Nanobody variants against the toxin RelE

The starting design was a nanobody modelled with all three CDR loops against RelE, an addiction module toxin from the unclassified Microgenomates group. Residues are numbered sequentially along each chain, not by an antibody scheme.

Target sequence: MASYLVRIPRSVEKHLNKIPLPVQNRLLTALDKLNQDPSLGFKLKGKLAKYHKYRVGDYRILYAFDTKTKTIEILAIEHRQGVYK

Starting nanobody: QVQLQESGGGLEQAGDSLRLSCAASGLDDSRGTNGWFRQAPGKEREFVAYILWLFGFRYYTNSVKGRFTISRDNAKNTVYLQMNSLKPEDTAVYYCARTEEGDFGTAIEVYDYWGQGTQVTVSS

CDR3 lay along a target strand, with G102 and F104 making backbone hydrogen bonds to target I8 and V6. Beside them, binder E101 and D103 formed salt bridges with target R10 and R7. CDR2 rested on the target's helices around E13, Q24, L28 and D32, and R31 of CDR1 paired with target E13.

All structures and changes in binding described here come from computation, not experiment. Each variant was built on the incumbent, the best design up to that point, and compared with it.

The first variant was F57->Y + F104->I + G105->T. F57 had packed on target L28 and T29, F104 on target V6, I8 and L31, and G105 had only grazed target S3, Y4 and N35. Predicted affinity was far lower, and the starting design stayed. No reliable pose emerged. A beta-branched isoleucine may fit poorly at 104, but the three substitutions could not be separated.

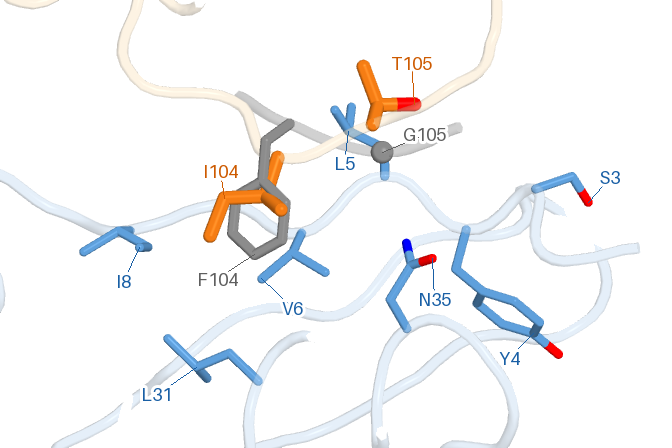
F104->I and G105->T near target L5, V6, I8 and L31, with old side chains in gray, new ones in orange and target residues in blue. Only one of the repeated predictions is pictured each time, with dashes for its possible hydrogen bonds; the discussion ignores those that don't recur across predictions.

F57->E alone replaced the ring lying on target L28 and T29 with a carboxylate. Predicted affinity fell steeply, and the model could not place the binder with confidence. Glutamate presumably covers a leucine poorly and may be repelled by target D32 nearby.

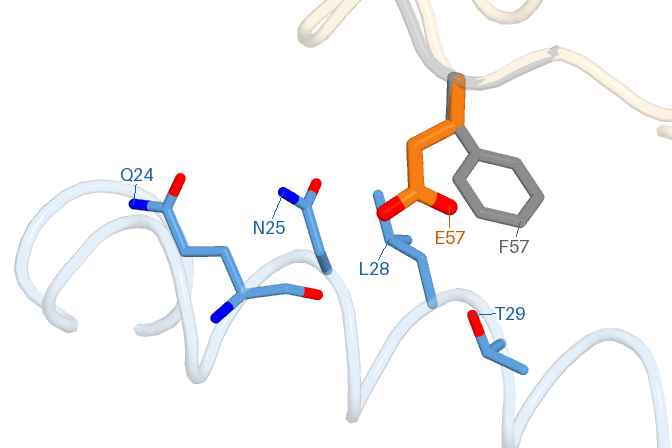
F57->E laid onto the earlier design's pose, near target Q24, N25, L28 and T29.

Next came R31->T + F104->M + G105->T. R31 had bonded to target E13 and the I8 backbone while sitting close to the like charge of target R10. F104 had covered target V6, I8 and L31, and G105 had touched little. This variant had higher predicted affinity and became the incumbent.

The pose shifted. T31 packed on target E13 and K14, and T105 on target L5, while M104 kept the backbone bond to target V6 and packed on V6, L31 and D32. Binder D29 gained a salt bridge to target R10 and binder G32 a backbone bond to target E13, although binder Y50 and W53 lost their hydrogen bonds. Relief of the repulsion between arginines and a flexible side chain at 104 may both have helped, but neither was tested alone.

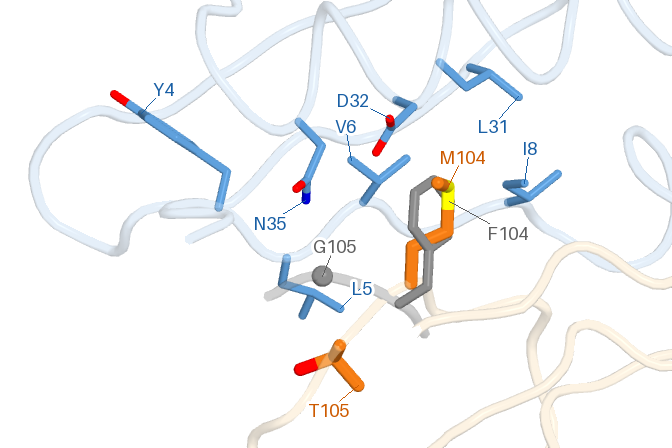
F104->M and G105->T among target L5, V6, I8, L31, D32 and N35.

D29->Q + T31->E + G102->M altered the salt bridges from D29 to target R10 and K14, the packing of T31 on target E13 and K14, and a glycine bonded through its backbone to target I8 and E13. Predicted affinity was much lower, with no dependable pose. Lost charge pairing, an acid beside target E13 and crowding at 102 were all possible causes.

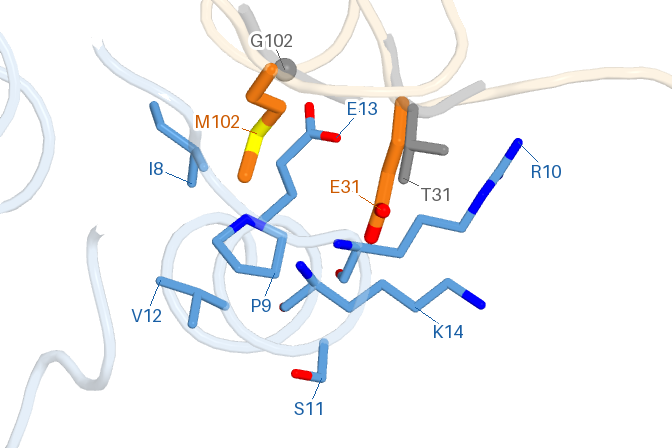
T31->E and G102->M laid onto the earlier design's pose, near target I8, R10, E13 and K14.

In D29->G + L54->F + Y59->L, the residues replaced were the aspartate paired with target R10 and K14, a leucine packed on target E13 and N17, and a tyrosine that brushed the target's N-terminus. A large drop in predicted affinity followed, and the pose was uncertain. Glycine cannot form the salt bridges, and phenylalanine may have been too bulky against the helix.

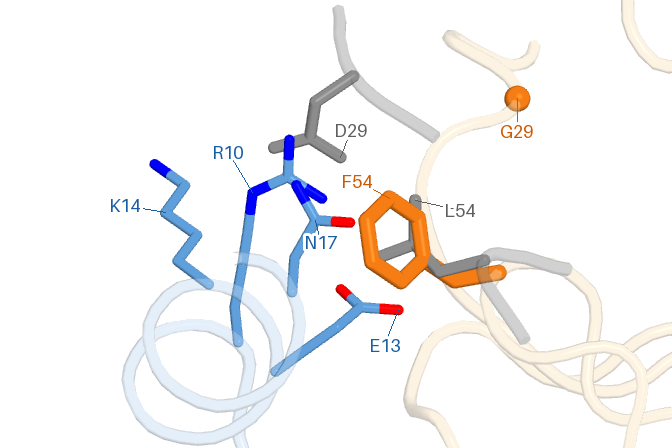
L54->F and D29->G near target R10, E13, K14 and N17.

D29->W + G32->R + L54->F changed the same aspartate and leucine, along with the glycine whose backbone bonded to target E13. Predicted affinity was far below the incumbent's, and no convincing complex formed. Three larger side chains may have crowded the helix, with arginine also bringing positive charge toward target R10.

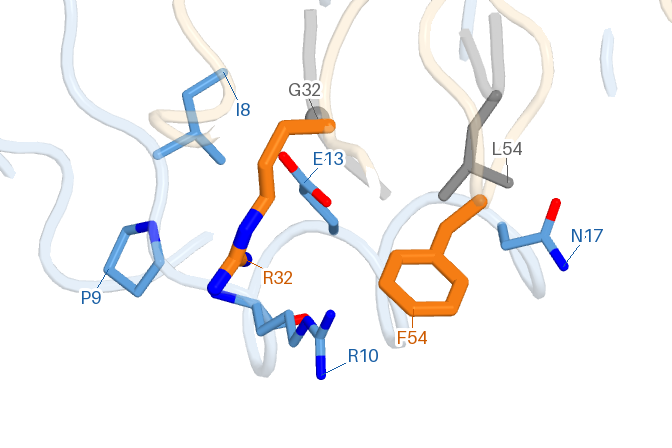
L54->F and G32->R near target I8, R10, E13 and N17.

G56->V + F57->Y + A107->R involved two residues with no steady target contact, G56 and A107, and the ring of F57, which now lay on target D32. Predicted affinity rose, and all three substitutions were carried forward. R107 hydrogen bonded to the backbone of target T69 and K70, Y57 packed on target L28, and V56 made no lasting contact. Arginine's reach to a new target loop was a plausible source of the gain, though it was not isolated. F57->Y had also been in the first variant, so its presence alone did not decide the outcome.

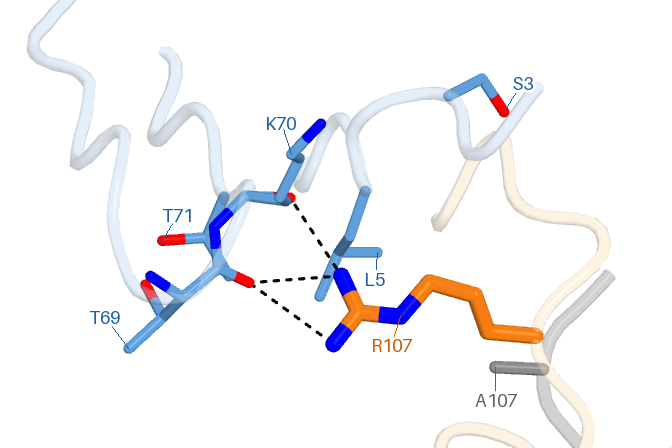
A107->R near target L5, T69, K70 and T71.

G102->Y put a large ring on the glycine that bonded to target I8 and E13. On its own it made predicted affinity far lower and left no trustworthy pose. The backbone probably passes too close to the target here to leave room for a ring.

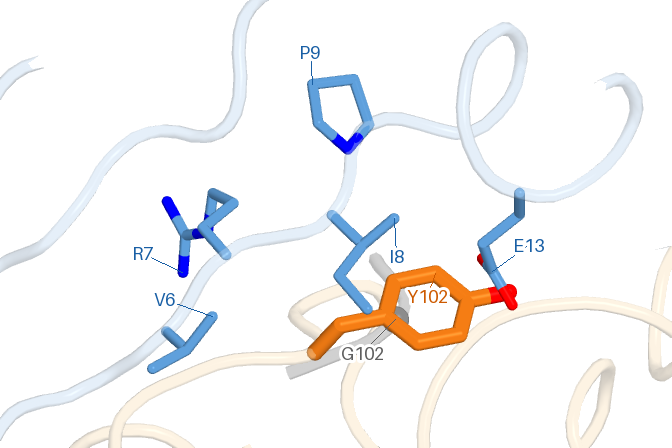
G102->Y laid onto the earlier design's pose, near target R7, I8, P9 and E13.

D103->V removed an aspartate that packed on target L5 and formed a salt bridge with target R7. The result was higher predicted affinity and a new incumbent. V103 made only slight contact with target V6 and R7, but binder E101 took over the salt bridge to R7, giving up a bond to the target R10 backbone. Binder M104 also came off target I8. One acid may have been enough for R7, and valine's preference for extended backbone may have steadied the strand pairing.

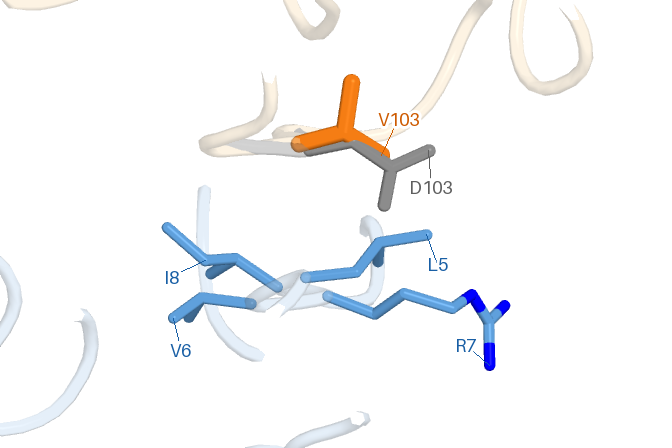
D103->V beside target L5, V6, R7 and I8.

G102->D placed a small acid at the glycine bonded to target I8 and E13. Predicted affinity dropped sharply. D102 kept the bond to I8, but lost the one to E13 and sat near that residue's like charge. Binder D29 and T31 lost their hold on target K14 and E13. Charge repulsion probably added to the shortage of space suggested by tyrosine.

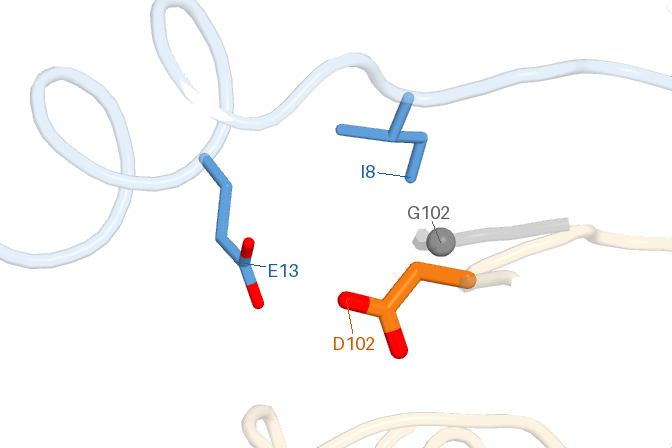
D102, from G102->D, beside target I8 and E13.

D29->E lengthened the acid that by now paired only with target K14. Predicted affinity was essentially unchanged, and D29 was retained. E29 made the same salt bridge, suggesting that this site is indifferent to a little extra length when the charge is kept.

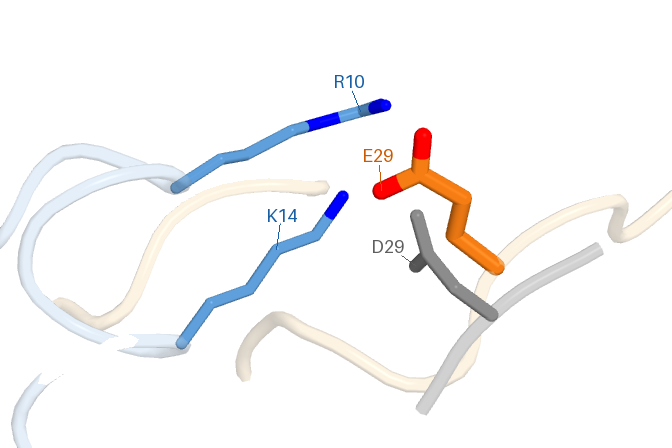
D29->E near target R10 and K14.

F55->Y + G102->Y + T105->S combined the glycine at target I8 and E13 with F55, which packed on target E13, L16, N17, Q24 and L28, and T105, which lay on target L5. Predicted affinity came out much lower. Y55 hydrogen bonded to target E13 but left Q24, and S105 still touched target L5. Y102 pressed on target E13, and the contacts of binder D29 and T31 with that helix disappeared. Since G102->Y had been costly alone, it could explain the loss.

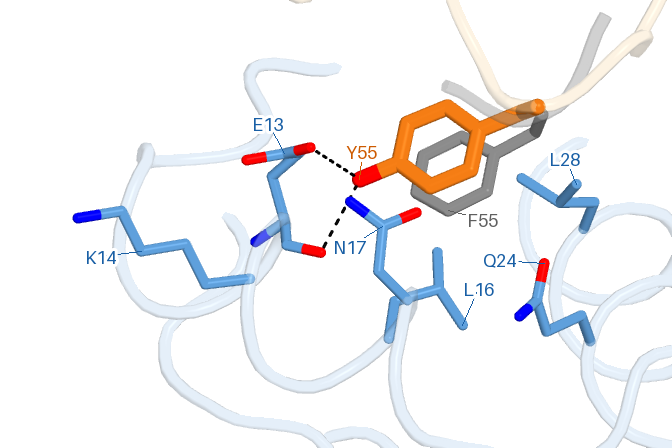
F55->Y among target E13, L16, N17, Q24 and L28.

F55->L + Y57->R + T105->R replaced the broadly packed F55, a tyrosine now hydrogen bonded to target D32, and the threonine on target L5. The variant was far lower in predicted affinity and had no well-defined pose. Removing both rings may have stripped the cover from the patch around target L28, and arginine seemed a poor partner for target L5.

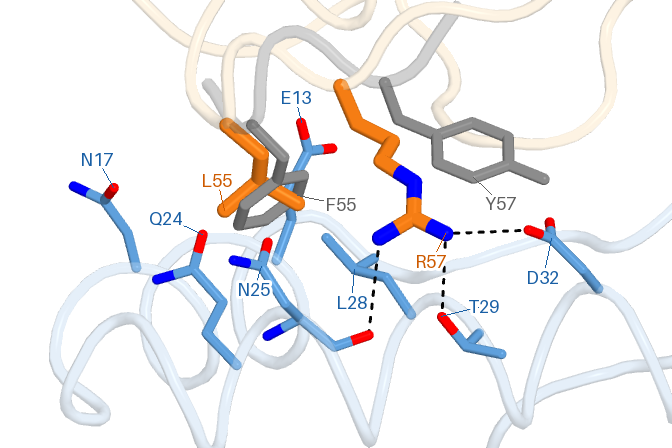
F55->L and Y57->R near target N17, Q24, L28 and D32.

F55->M + E101->N + G102->F changed the ring between the target's helices, the acid paired with target R7 and the glycine at target I8 and E13. Predicted affinity decreased greatly. M55 reached only target L16, Q24 and L28, and N101 scarcely met target R7. F102 packed on target I8 and E13, while binder D29 and T31 again lost their helix contacts. That recurring pattern suggested that a side chain at 102 displaces CDR1, though the other substitutions may also have cost something.

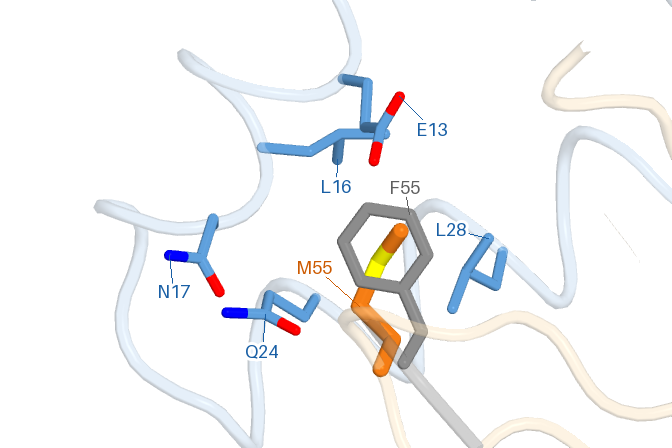
F55->M among target E13, L16, N17, Q24 and L28.

In T31->P + L54->H + E101->Q, the old residues had packed on target E13 and K14, packed on target E13 and N17, and paired with target R7, respectively. Here predicted affinity was far lower. P31 moved to target R10, H54 made little contact, and Q101 offered target R7 only a neutral hydrogen bond. Binder G32 and G102 lost their bonds to target E13, and binder D29 its salt bridge. Extra CDR3 packing on the strand apparently could not compensate.

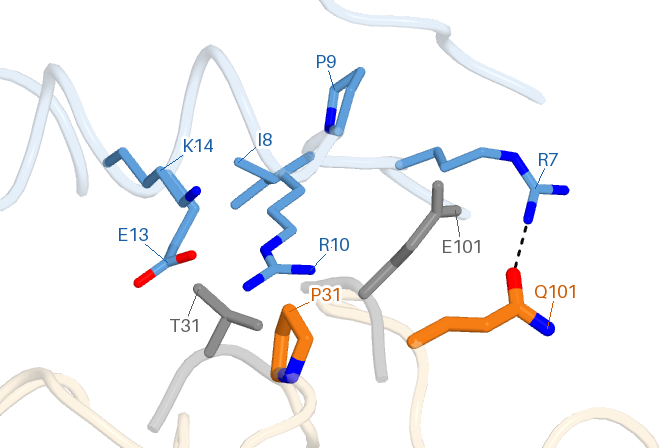
T31->P and E101->Q near target R7, R10, E13 and K14.

G32->M + Y57->S + E101->L touched three polar links, to target E13, D32 and R7 in that order. Predicted affinity suffered a large fall, and the binder found no settled pose. Leucine cannot pair with arginine, serine is probably too short to replace tyrosine, and methionine may have crowded the helix.

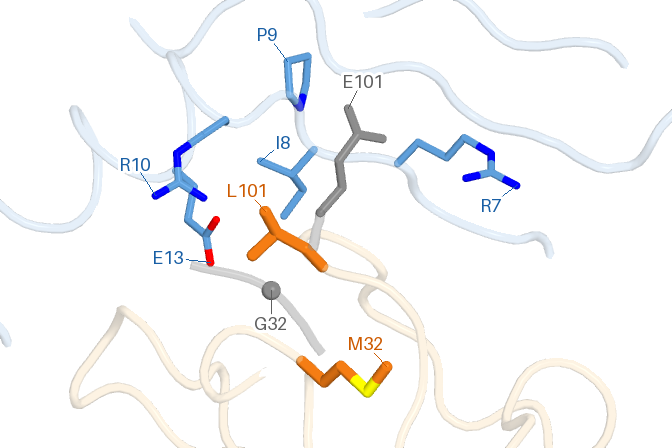
E101->L and G32->M near target R7, I8, R10 and E13.

D29->N + V103->Y + V110->H replaced the partner of target K14, a valine lightly touching target V6 and R7, and a valine packed on target L5. Much lower predicted affinity resulted. N29 had no steady contact, while H110 stayed on target L5. Y103 bonded to the target V6 backbone and reached target I8 and E13, as binder G32 and G102 lost their bonds to E13. The ring may have disturbed the loop's alignment, compounding the lost charge.

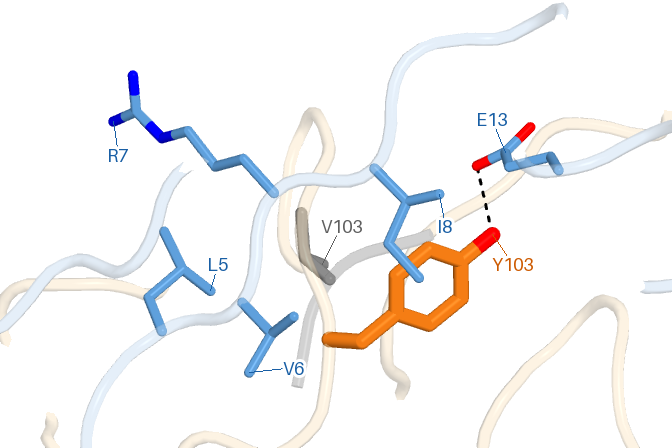
V103->Y near target V6, R7, I8 and E13.

T31->A + F55->Y + V103->I made modest changes to the residues at target E13 and K14, between the target's helices, and beside target V6 and R7. Predicted affinity was far lower. A31 shifted to target R10, Y55 again missed target Q24, and I103 packed on target L5 and R7. Binder D29 lost target K14 and binder G32 lost target E13, so a loosened CDR1 was a likely cause, though it could not be traced to one substitution.

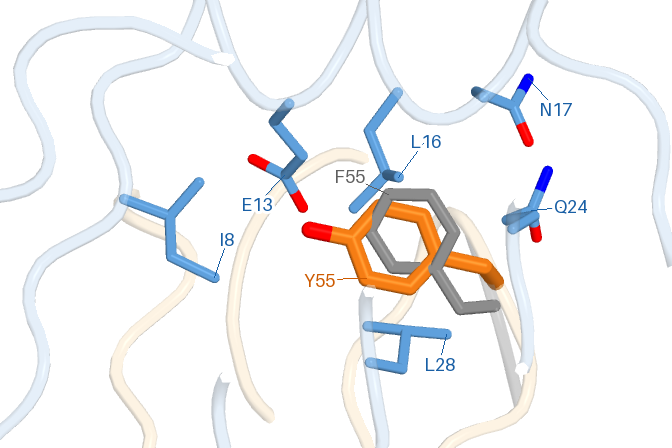
F55->Y near target I8, E13, L16, N17, Q24 and L28.

The best design overall was the incumbent established by D103->V. It carried R31->T + G56->V + F57->Y + D103->V + F104->M + G105->T + A107->R, with a confidently modelled interface and far higher predicted affinity than the start.

Final nanobody: QVQLQESGGGLEQAGDSLRLSCAASGLDDSTGTNGWFRQAPGKEREFVAYILWLFVYRYYTNSVKGRFTISRDNAKNTVYLQMNSLKPEDTAVYYCARTEEGVMTTRIEVYDYWGQGTQVTVSS

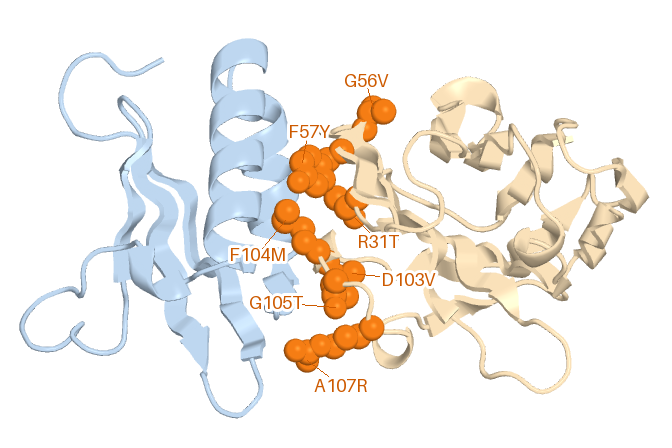
The final complex, with the target in pale blue, the binder in pale orange and side chains that differ from the start as orange spheres.

The predictions favor a binder that pairs its CDR3 backbone with target V6 and I8 while keeping CDR1 against target E13 and K14. Single substitutions give the clearest evidence: they favor glycine at binder position 102 and valine over aspartate at 103, accept either acid at 29, and disfavor glutamate in place of the ring at 57.

With less certainty, since these were changed in groups, the predictions favor E101 for target R7, M104 for target V6 and L31, T105 and V110 on target L5, and R107 reaching the target's T69 and K70 backbone. On the helices they favor compact T31 and G32, with L54, F55 and Y57 covering the surface from target E13 to D32. They argue against any side chain tried at 102, against removing the charge at 29 or 101, and against adding packing on the strand at the expense of CDR1's contacts with the helix.